# Designing a minibinder for ATP synthase subunit delta

The target is ATP synthase subunit delta from Chloroflexota.

Target sequence: MAVRGVAKRYARAVFDLAQEAGTIEAVQADLTTLANAVTDRVVGAFLTDPSVHEADKINAVRALFTGPEQQLTRSLAQMLVQRRRIDAAPEILEVYRDLALEARGIAIADVTTAVELSEQERAEVRQRLGSILGKQIELRTNVDPEIIGGLVARVGDQLIDGSVTTQLRAMRAALAH

Starting binder: QSNLTPGQRRVLVLRVLIIIAIRAGKLKEFKELASEISEDDISFFKSIFNDEEKKLFEKWKKEAEQ

The two are predicted to dock like this:
């Protein structure tokens, strides 16, 4: 099973509880702390090493979150250790951030191009998508020289309609001159 | 079972908890562990902490000695 699918389930559950409690931002900060620990060379190696006693791993992750207001994240971290899924913490954070943006009405647009977008082109893509969708855009760009048509755009989990993609390609062509 | 002796396990756990305390800003938790920090542990931390973490470690060590 890819870490992505597990991360989505944990992130959704944690986000829903944080939203209900009005603690979205505080929980995001806690998840950032957890992800940093998991990716640290020394602490991360400790947390993922099968020769380290589970009790010691639980002690370590609980030590990150000692406040009574941090019970949600403390419980999540302990559960991830118990299920041998602590390695999912960085992706749980990334999915959680996306959920938080979406809750604020910000659309996340993933745009893949054959050649890197200039800063001017990025601004125009953001503006055009924002106009089309009626939302603020968090633009994420990636380069893949192998893509057909020179540009692919996705908002959320949905591929952007072909007519929108055509408009973005036309805009990019215009900016080239 | 672990391949670590009880002494080796204690050193490993202590080091991880100190790293966590420094990076998470947990002074109280650092102070609870500070008396267990050996000279070998200090050498280890100097090899892995950046300059800001080293400064914080030294500051908190002095605070724990009070």
């Amino acid at each position: 099973m890819a870490v992505r699918g597990v991360a989505k389930r944990y992130a959704r559950a944690v986000f829903d509880l944080a939203q209900e409690a009005g603690t979205i931002e505080a929980v995001q900060a806690d998840l950032t702390t957890l992800a940093n620990a998991v990716t640290d060379r020394v602490v991360g190696a400790f947390l993922t090493d099968p020769s380290v006693h589970e009790a010691d791993k639980i002690n370590a992750v609980r030590a990150l979150f000692t406040g009574p207001e941090q019970q949600l994240t403390r419980s999540l971290a302990q559960m991830l250790v118990q299920r041998r899924r602590i390695d999912a913490a960085p992706e749980i954070l990334e999915v959680y951030r996306d959920l938080a943006l979406e809750a604020r009405g910000i659309a996340i647009a993933d745009v893949t191009t054959a050649v890197e977008l200039s800063e001017q082109e990025r601004a125009e893509v953001r503006q055009r998508l924002g106009s089309i969708l009626g939302k603020q855009i968090e633009l994420r760009t990636n380069v893949d020289p192998e893509i057909i048509g020179g540009l692919v755009a996705r908002v959320g989990d949905q591929l952007i309609d072909g007519s929108v993609t055509t408009q973005l390609r036309a805009m990019r062509a215009a900016l080239a001159h | 079972q672990s391949n670590l002796t009880p002494g080796q396990r204690r050193v490993l756990v202590l080091r991880v908890l100190i790293i966590i305390a420094i990076r998470a800003g947990k002074l109280k938790e650092f102070k609870e562990l500070a008396s267990e920090i050996s000279e070998d542990d200090i050498s280890f931390f100097k090899s892995i902490f950046n300059d800001e973490e080293k400064k914080l470690f030294e500051k908190w060590k002095k605070e724990a000695e009070q």

All structures and binding outcomes here are computed predictions, not experimental measurements.

## 1. K26N

The starting binder is the current lead, the design to beat. Its loop residue Lys26 hydrogen-bonds to the target's Thr66. Would K26N make a stronger or weaker predicted binder?

Neither; the two are comparable, and the lead stays. Asn26 only grazes Thr66, and the binder's Ile20 loses contact with the target's Val43. The hydrogen bond appears dispensable.

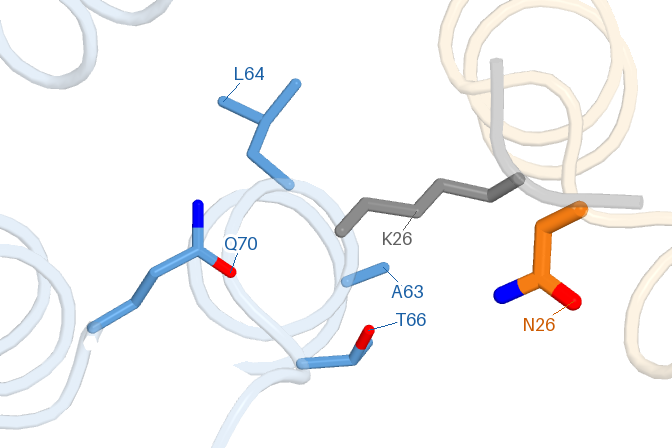
K26N near the target's Ala63, Leu64, Thr66 and Gln70, with the old side chain gray, the new one orange and target residues blue. These views use one predicted model apiece and draw its polar contacts as dashes; the text follows the consensus of the predictions, so the two can differ.

## 2. L12F/K26F

Leu12, in the binder's first helix, rests against the target's Phe46, while Lys26 bonds to Thr66. True or false: L12F/K26F is predicted to outperform the current lead.

False; it falls far short, with no reliable bound structure. Either rigid aromatic ring might be hard to accommodate, but their effects cannot be separated.

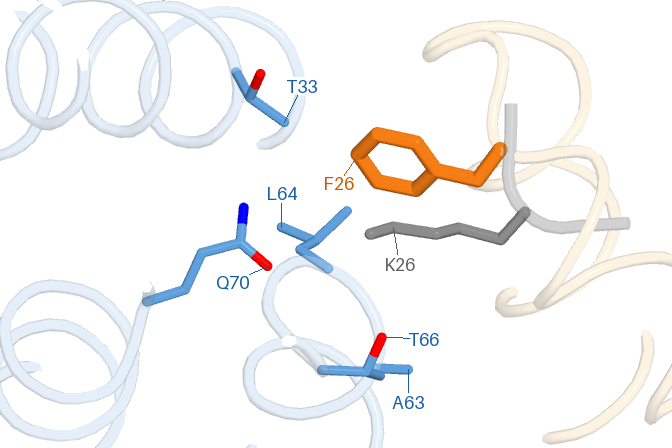
K26F near the target's Thr33, Ala63, Leu64, Thr66 and Gln70.

## 3. L12M/F44K

The binder's Leu12 touches the target's Phe46, and Phe44, in its third helix, touches the target's Val42. With L12M/F44K, would the modelled grip be firmer?

No, it is less firm, and the binder's placement becomes uncertain. Lysine may cover a nonpolar valine poorly, though the methionine could also be responsible.

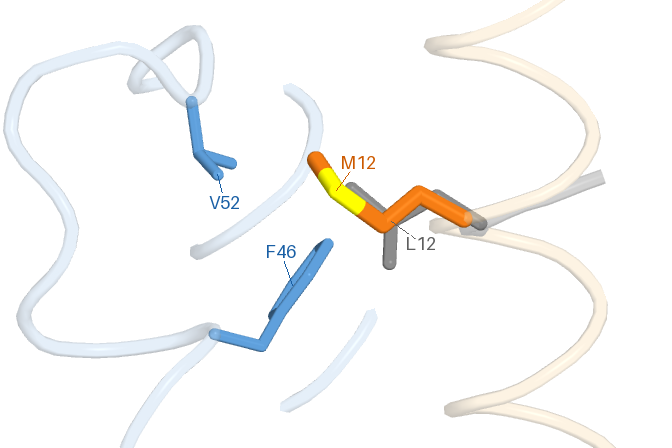
L12M beside the target's Phe46 and Val52.

## 4. L17A

Leu17, in the binder's first helix, only brushes the target's Asn59, Ala60 and Ala63. Following L17A, how does predicted binding compare with the current lead?

It is far worse, and no dependable complex emerges. Such faint contacts do not explain the loss. Leucine may support the binder's own fold, or shield the interface edge in a way alanine cannot.

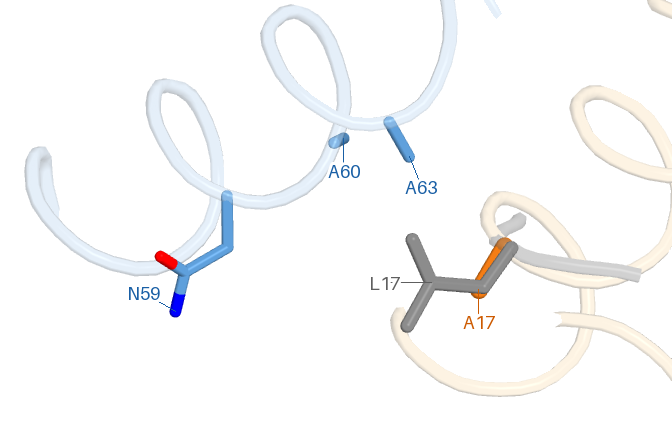
L17A beside the target's Asn59, Ala60 and Ala63.

## 5. E29R

Glu29, in the binder's second helix, lies against the target's Thr66 and hydrogen-bonds to it. Is E29R deleterious to predicted binding?

No; it is advantageous, and this variant becomes the current lead. Arg29 makes no lasting target contact, and the binder's Ile20 no longer touches the target's Val43, so contacts do not account for the gain. Reversing the charge might suit the target's acidic residues from a distance.

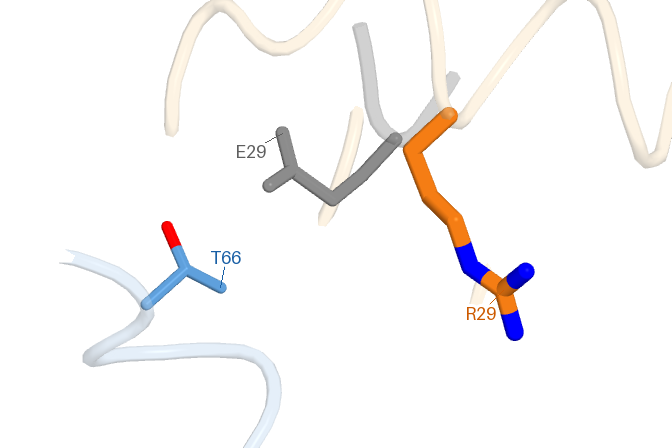
E29R near the target's Thr66.

## 6. I20L

The binder's Ile20, in the first helix, sits against the target's Ala60, Ala63 and Leu64. Would I20L give a stronger or weaker predicted binder?

Weaker. Leu20 keeps Ala60 and Leu64 but trades Ala63 for Val43, while the binder's Leu17 settles against Ala60. Leucine and isoleucine are equal in size and branch differently, which suggests that this patch is sensitive to shape.

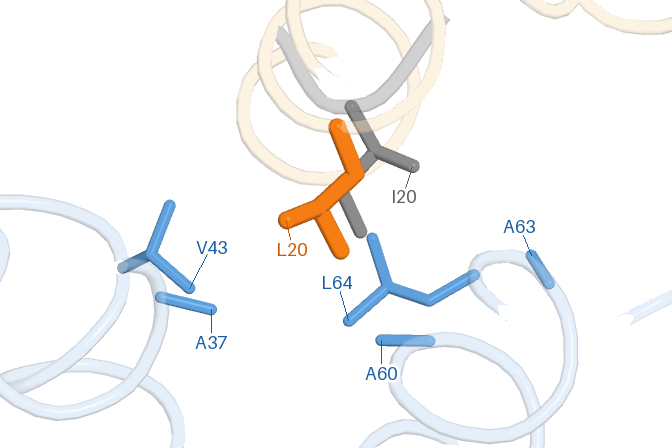
I20L among the target's Ala37, Val43, Ala60, Ala63 and Leu64.

## 7. L12S/I19R

In the binder's first helix, Leu12 contacts the target's Phe46, and Ile19 covers its Val42 and Val43. True or false: L12S/I19R beats the current lead in predicted binding.

False; it underperforms badly and has no trustworthy placement. Serine offers Phe46 little surface, and arginine brings charge to nonpolar valines. Either change, or both, could explain the result.

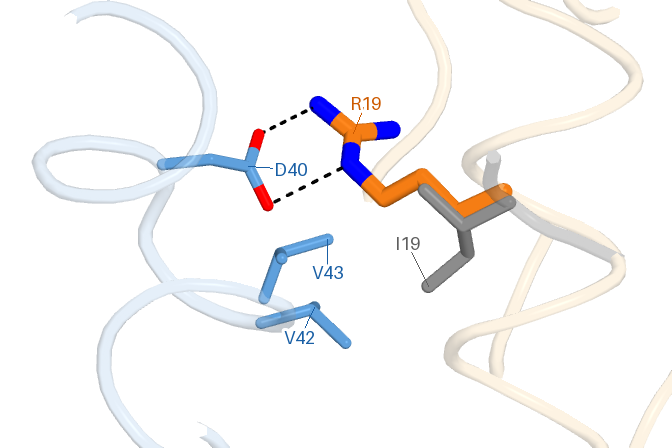
I19R beside the target's Asp40, Val42 and Val43.

## 8. E52S

Glu52, in the binder's fourth helix, has no persistent contact with the target. Would E52S be expected to tighten the hold?

No, it holds about as firmly as before, so the lead is unchanged. Ser52 also stays clear of the target. Removing an acidic side chain here seems to matter little.

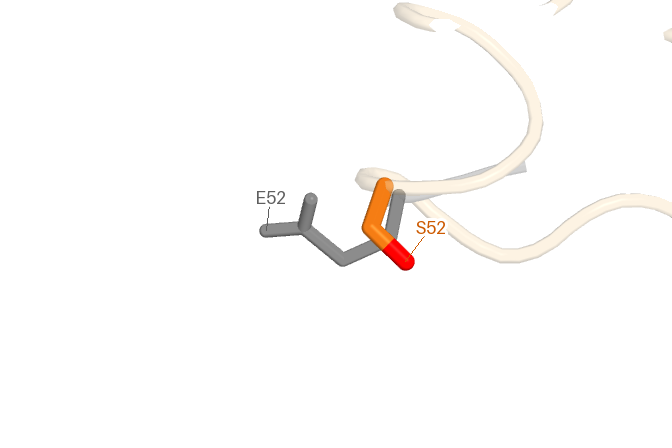
E52S, with no target residue close enough to be drawn.

## 9. I20T

The current lead still has Ile20 against the target's Ala60, Ala63 and Leu64. How does predicted binding compare after I20T?

It is far worse, with no convincing bound arrangement. Threonine branches like isoleucine but is smaller and carries a hydroxyl group. It probably underfills the patch and leaves that polar group without a good partner.

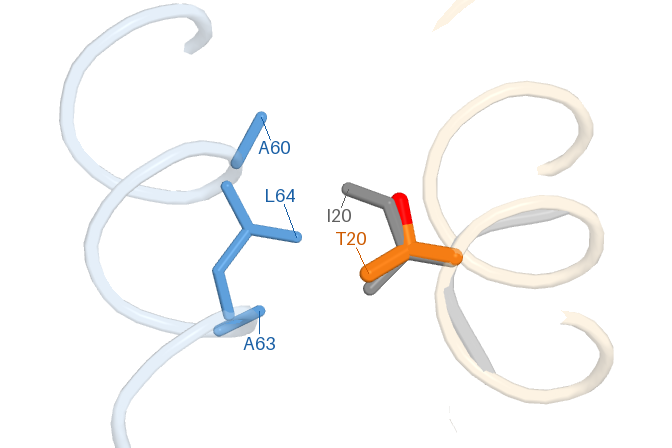
I20T laid onto the earlier design's pose, beside the target's Ala60, Ala63 and Leu64.

## 10. I20W

Tryptophan brings a broad ring to the spot where the binder's Ile20 meets the target's Ala60, Ala63 and Leu64. Is I20W deleterious to predicted binding?

Yes, severely, and the complex cannot be modelled with confidence. The ring is probably too bulky for the space. With the leucine and threonine results, this points to a site that selects for size and shape as well as hydrophobicity.

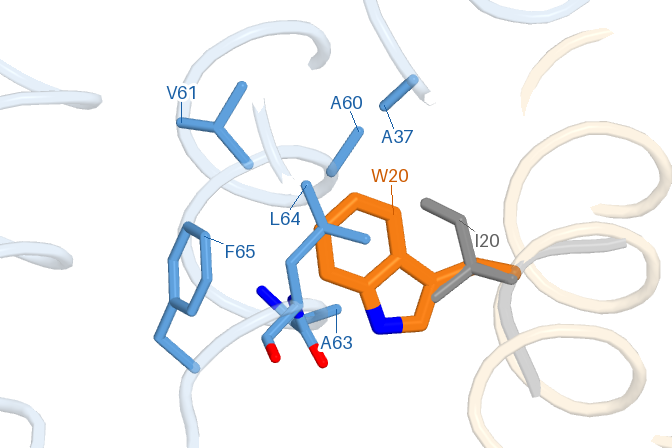
I20W laid onto the earlier design's pose, among the target's Ala37, Ala60, Val61, Ala63, Leu64 and Phe65.

## 11. L12R/V13K

The binder's Leu12 and Val13 both touch the target's Phe46, and Val13 also meets its Asp56. Would L12R/V13K produce a stronger or weaker predicted binder?

Much stronger, and it becomes the current lead, retaining E29R. Both new side chains still lie against Phe46. Arg12 adds a salt bridge to the target's Asp49, and Lys13 adds one to Asp56. Elsewhere, the binder's Leu17 gains contact with the target's Ala60, while its Arg9 loses contact with the target's His53.

Arginine and lysine have long carbon stems with charged tips, so they can plausibly cover an aromatic ring while reaching the acids around it. Neither swap is tested alone, so the credit belongs to the pair.

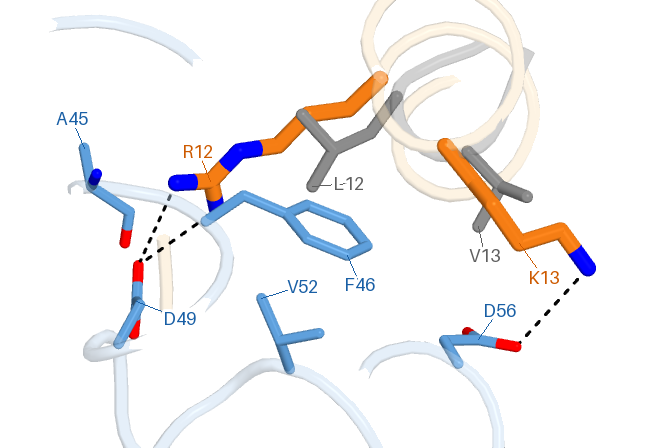
L12R/V13K beside the target's Ala45, Phe46, Asp49, Val52 and Asp56.

## 12. V16E/K26S

Val16, in the binder's first helix, nestles against the target's Val43 and Phe46, and Lys26 bonds to Thr66. True or false: V16E/K26S improves on the current lead's predicted binding.

False; it does far worse and yields no reliable complex. Burying glutamate against nonpolar residues is the likelier cause, since asparagine was tolerated at position 26, but a role for serine is not excluded.

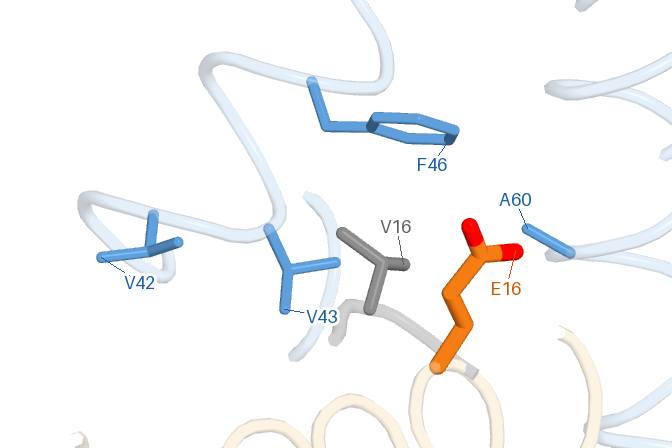
V16E beside the target's Val42, Val43, Phe46 and Ala60.

## 13. I19L/I20V

The binder's Ile19 covers the target's Val42 and Val43, while Ile20 meets Ala60, Ala63 and Leu64. With I19L/I20V, would the modelled hold be firmer?

No, less firm. Leu19 keeps both valines, but the shorter Val20 loses Ala60. The binder's Ala24 now touches the target's Leu64, and its Lys26 gains a hydrogen bond to the target's Gln70, evidently without compensating. Poorer filling at position 20 would fit the earlier variants, although Leu19 may contribute.

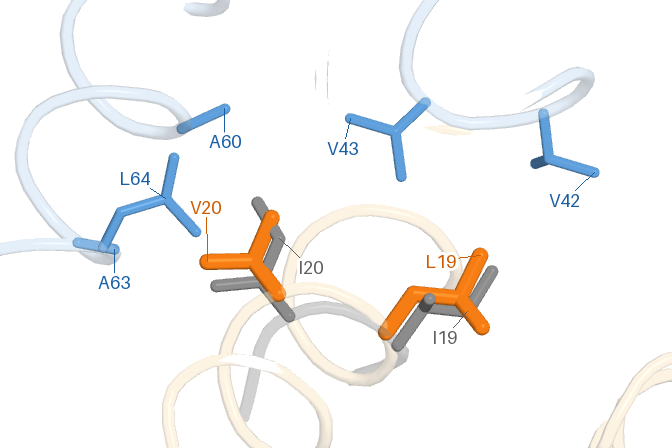
I19L/I20V beside the target's Val42, Val43, Ala60, Ala63 and Leu64.

## 14. Q1Y/V16F

Gln1, at the binder's tip, skims the target's Ser51, and Val16 sits against Val43 and Phe46. Following Q1Y/V16F, how does predicted binding compare with the current lead?

It is far worse, with no well-defined placement. Phenylalanine may crowd a space that valine fits. The terminal tyrosine seems a less likely cause, but the swaps are not separated.

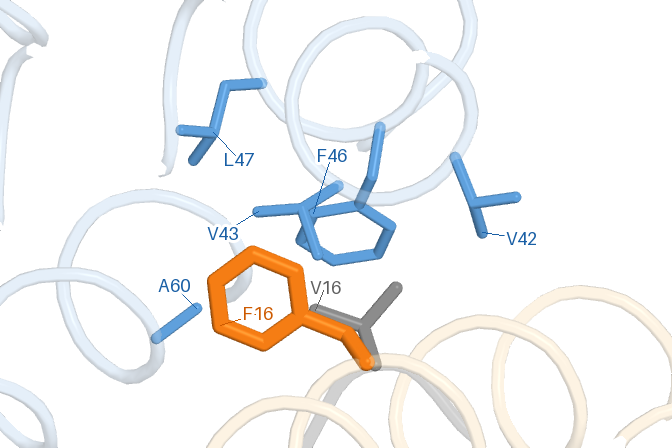
V16F among the target's Val42, Val43, Phe46, Leu47 and Ala60.

## 15. F44W

The binder's Phe44 leans on the target's Val42 from the third helix. Is F44W deleterious to predicted binding?

No, it is neutral, and the lead keeps phenylalanine. Trp44 maintains the Val42 contact. There appears to be room for a larger ring here, but no reward for it.

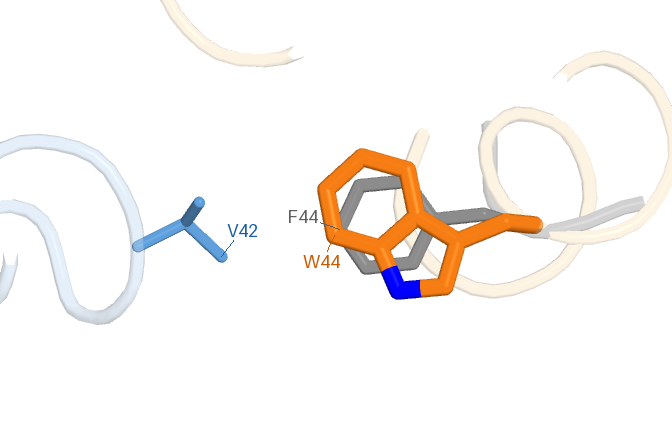
F44W beside the target's Val42.

## 16. A24Q

Ala24, at the end of the binder's first helix, makes no steady target contact in the current lead. Would A24Q give a stronger or weaker predicted binder?

Stronger, and it becomes the lead. Gln24 reaches the target's Leu64, while the binder's Leu17 loses its contact with Ala60. The longer side chain probably extends the packed surface, and its amide may stay exposed to water.

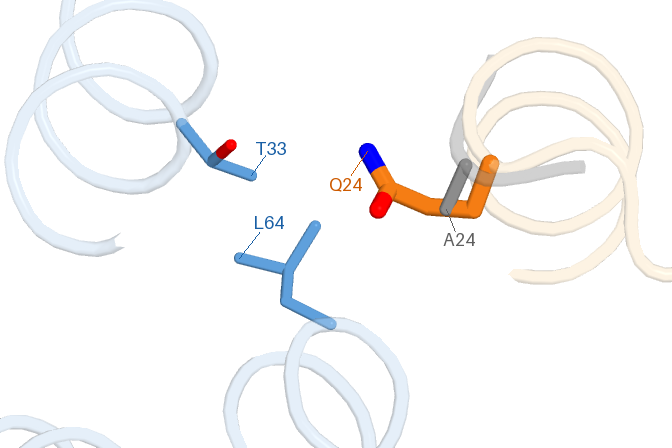
A24Q near the target's Thr33 and Leu64.

## What this target wants from a binder

The best design carries L12R/V13K/A24Q/E29R. It is predicted to bind far better than the starting binder, with a confidently modelled interface.

Final binder: QSNLTPGQRRVRKLRVLIIIAIRQGKLKRFKELASEISEDDISFFKSIFNDEEKKLFEKWKKEAEQ

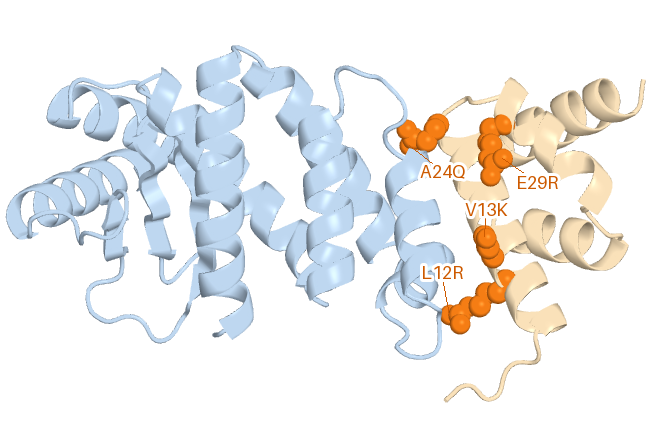
The final complex, with the target pale blue, the binder pale orange and side chains that differ from the start as orange spheres.

The predictions favor a first helix with a closely fitted nonpolar center. The binder's Val16 and Ile19 cover the target's Val42, Val43 and Phe46, and Ile20 meets Ala60, Ala63 and Leu64, where it beats every replacement tried. From the third helix, Ile48 and an aromatic residue at position 44 also cover Val42.

Around that center, the predictions favor long charged or polar side chains. The binder's Arg12 and Lys13 lie on the target's Phe46 and pair with Asp49 and Asp56, Arg23 pairs with Asp40, and Gln24 reaches Leu64. Arg29 helps for reasons the contacts leave open, while the hydrogen bond from Lys26 to the target's Thr66 seems optional.

They disfavor trimming the binder's Leu17 to alanine and changing the size, branching or polarity of Ile20. Charge or bulk at position 16, and positive charge at 19 or 44, also look risky, though that evidence comes only from paired swaps.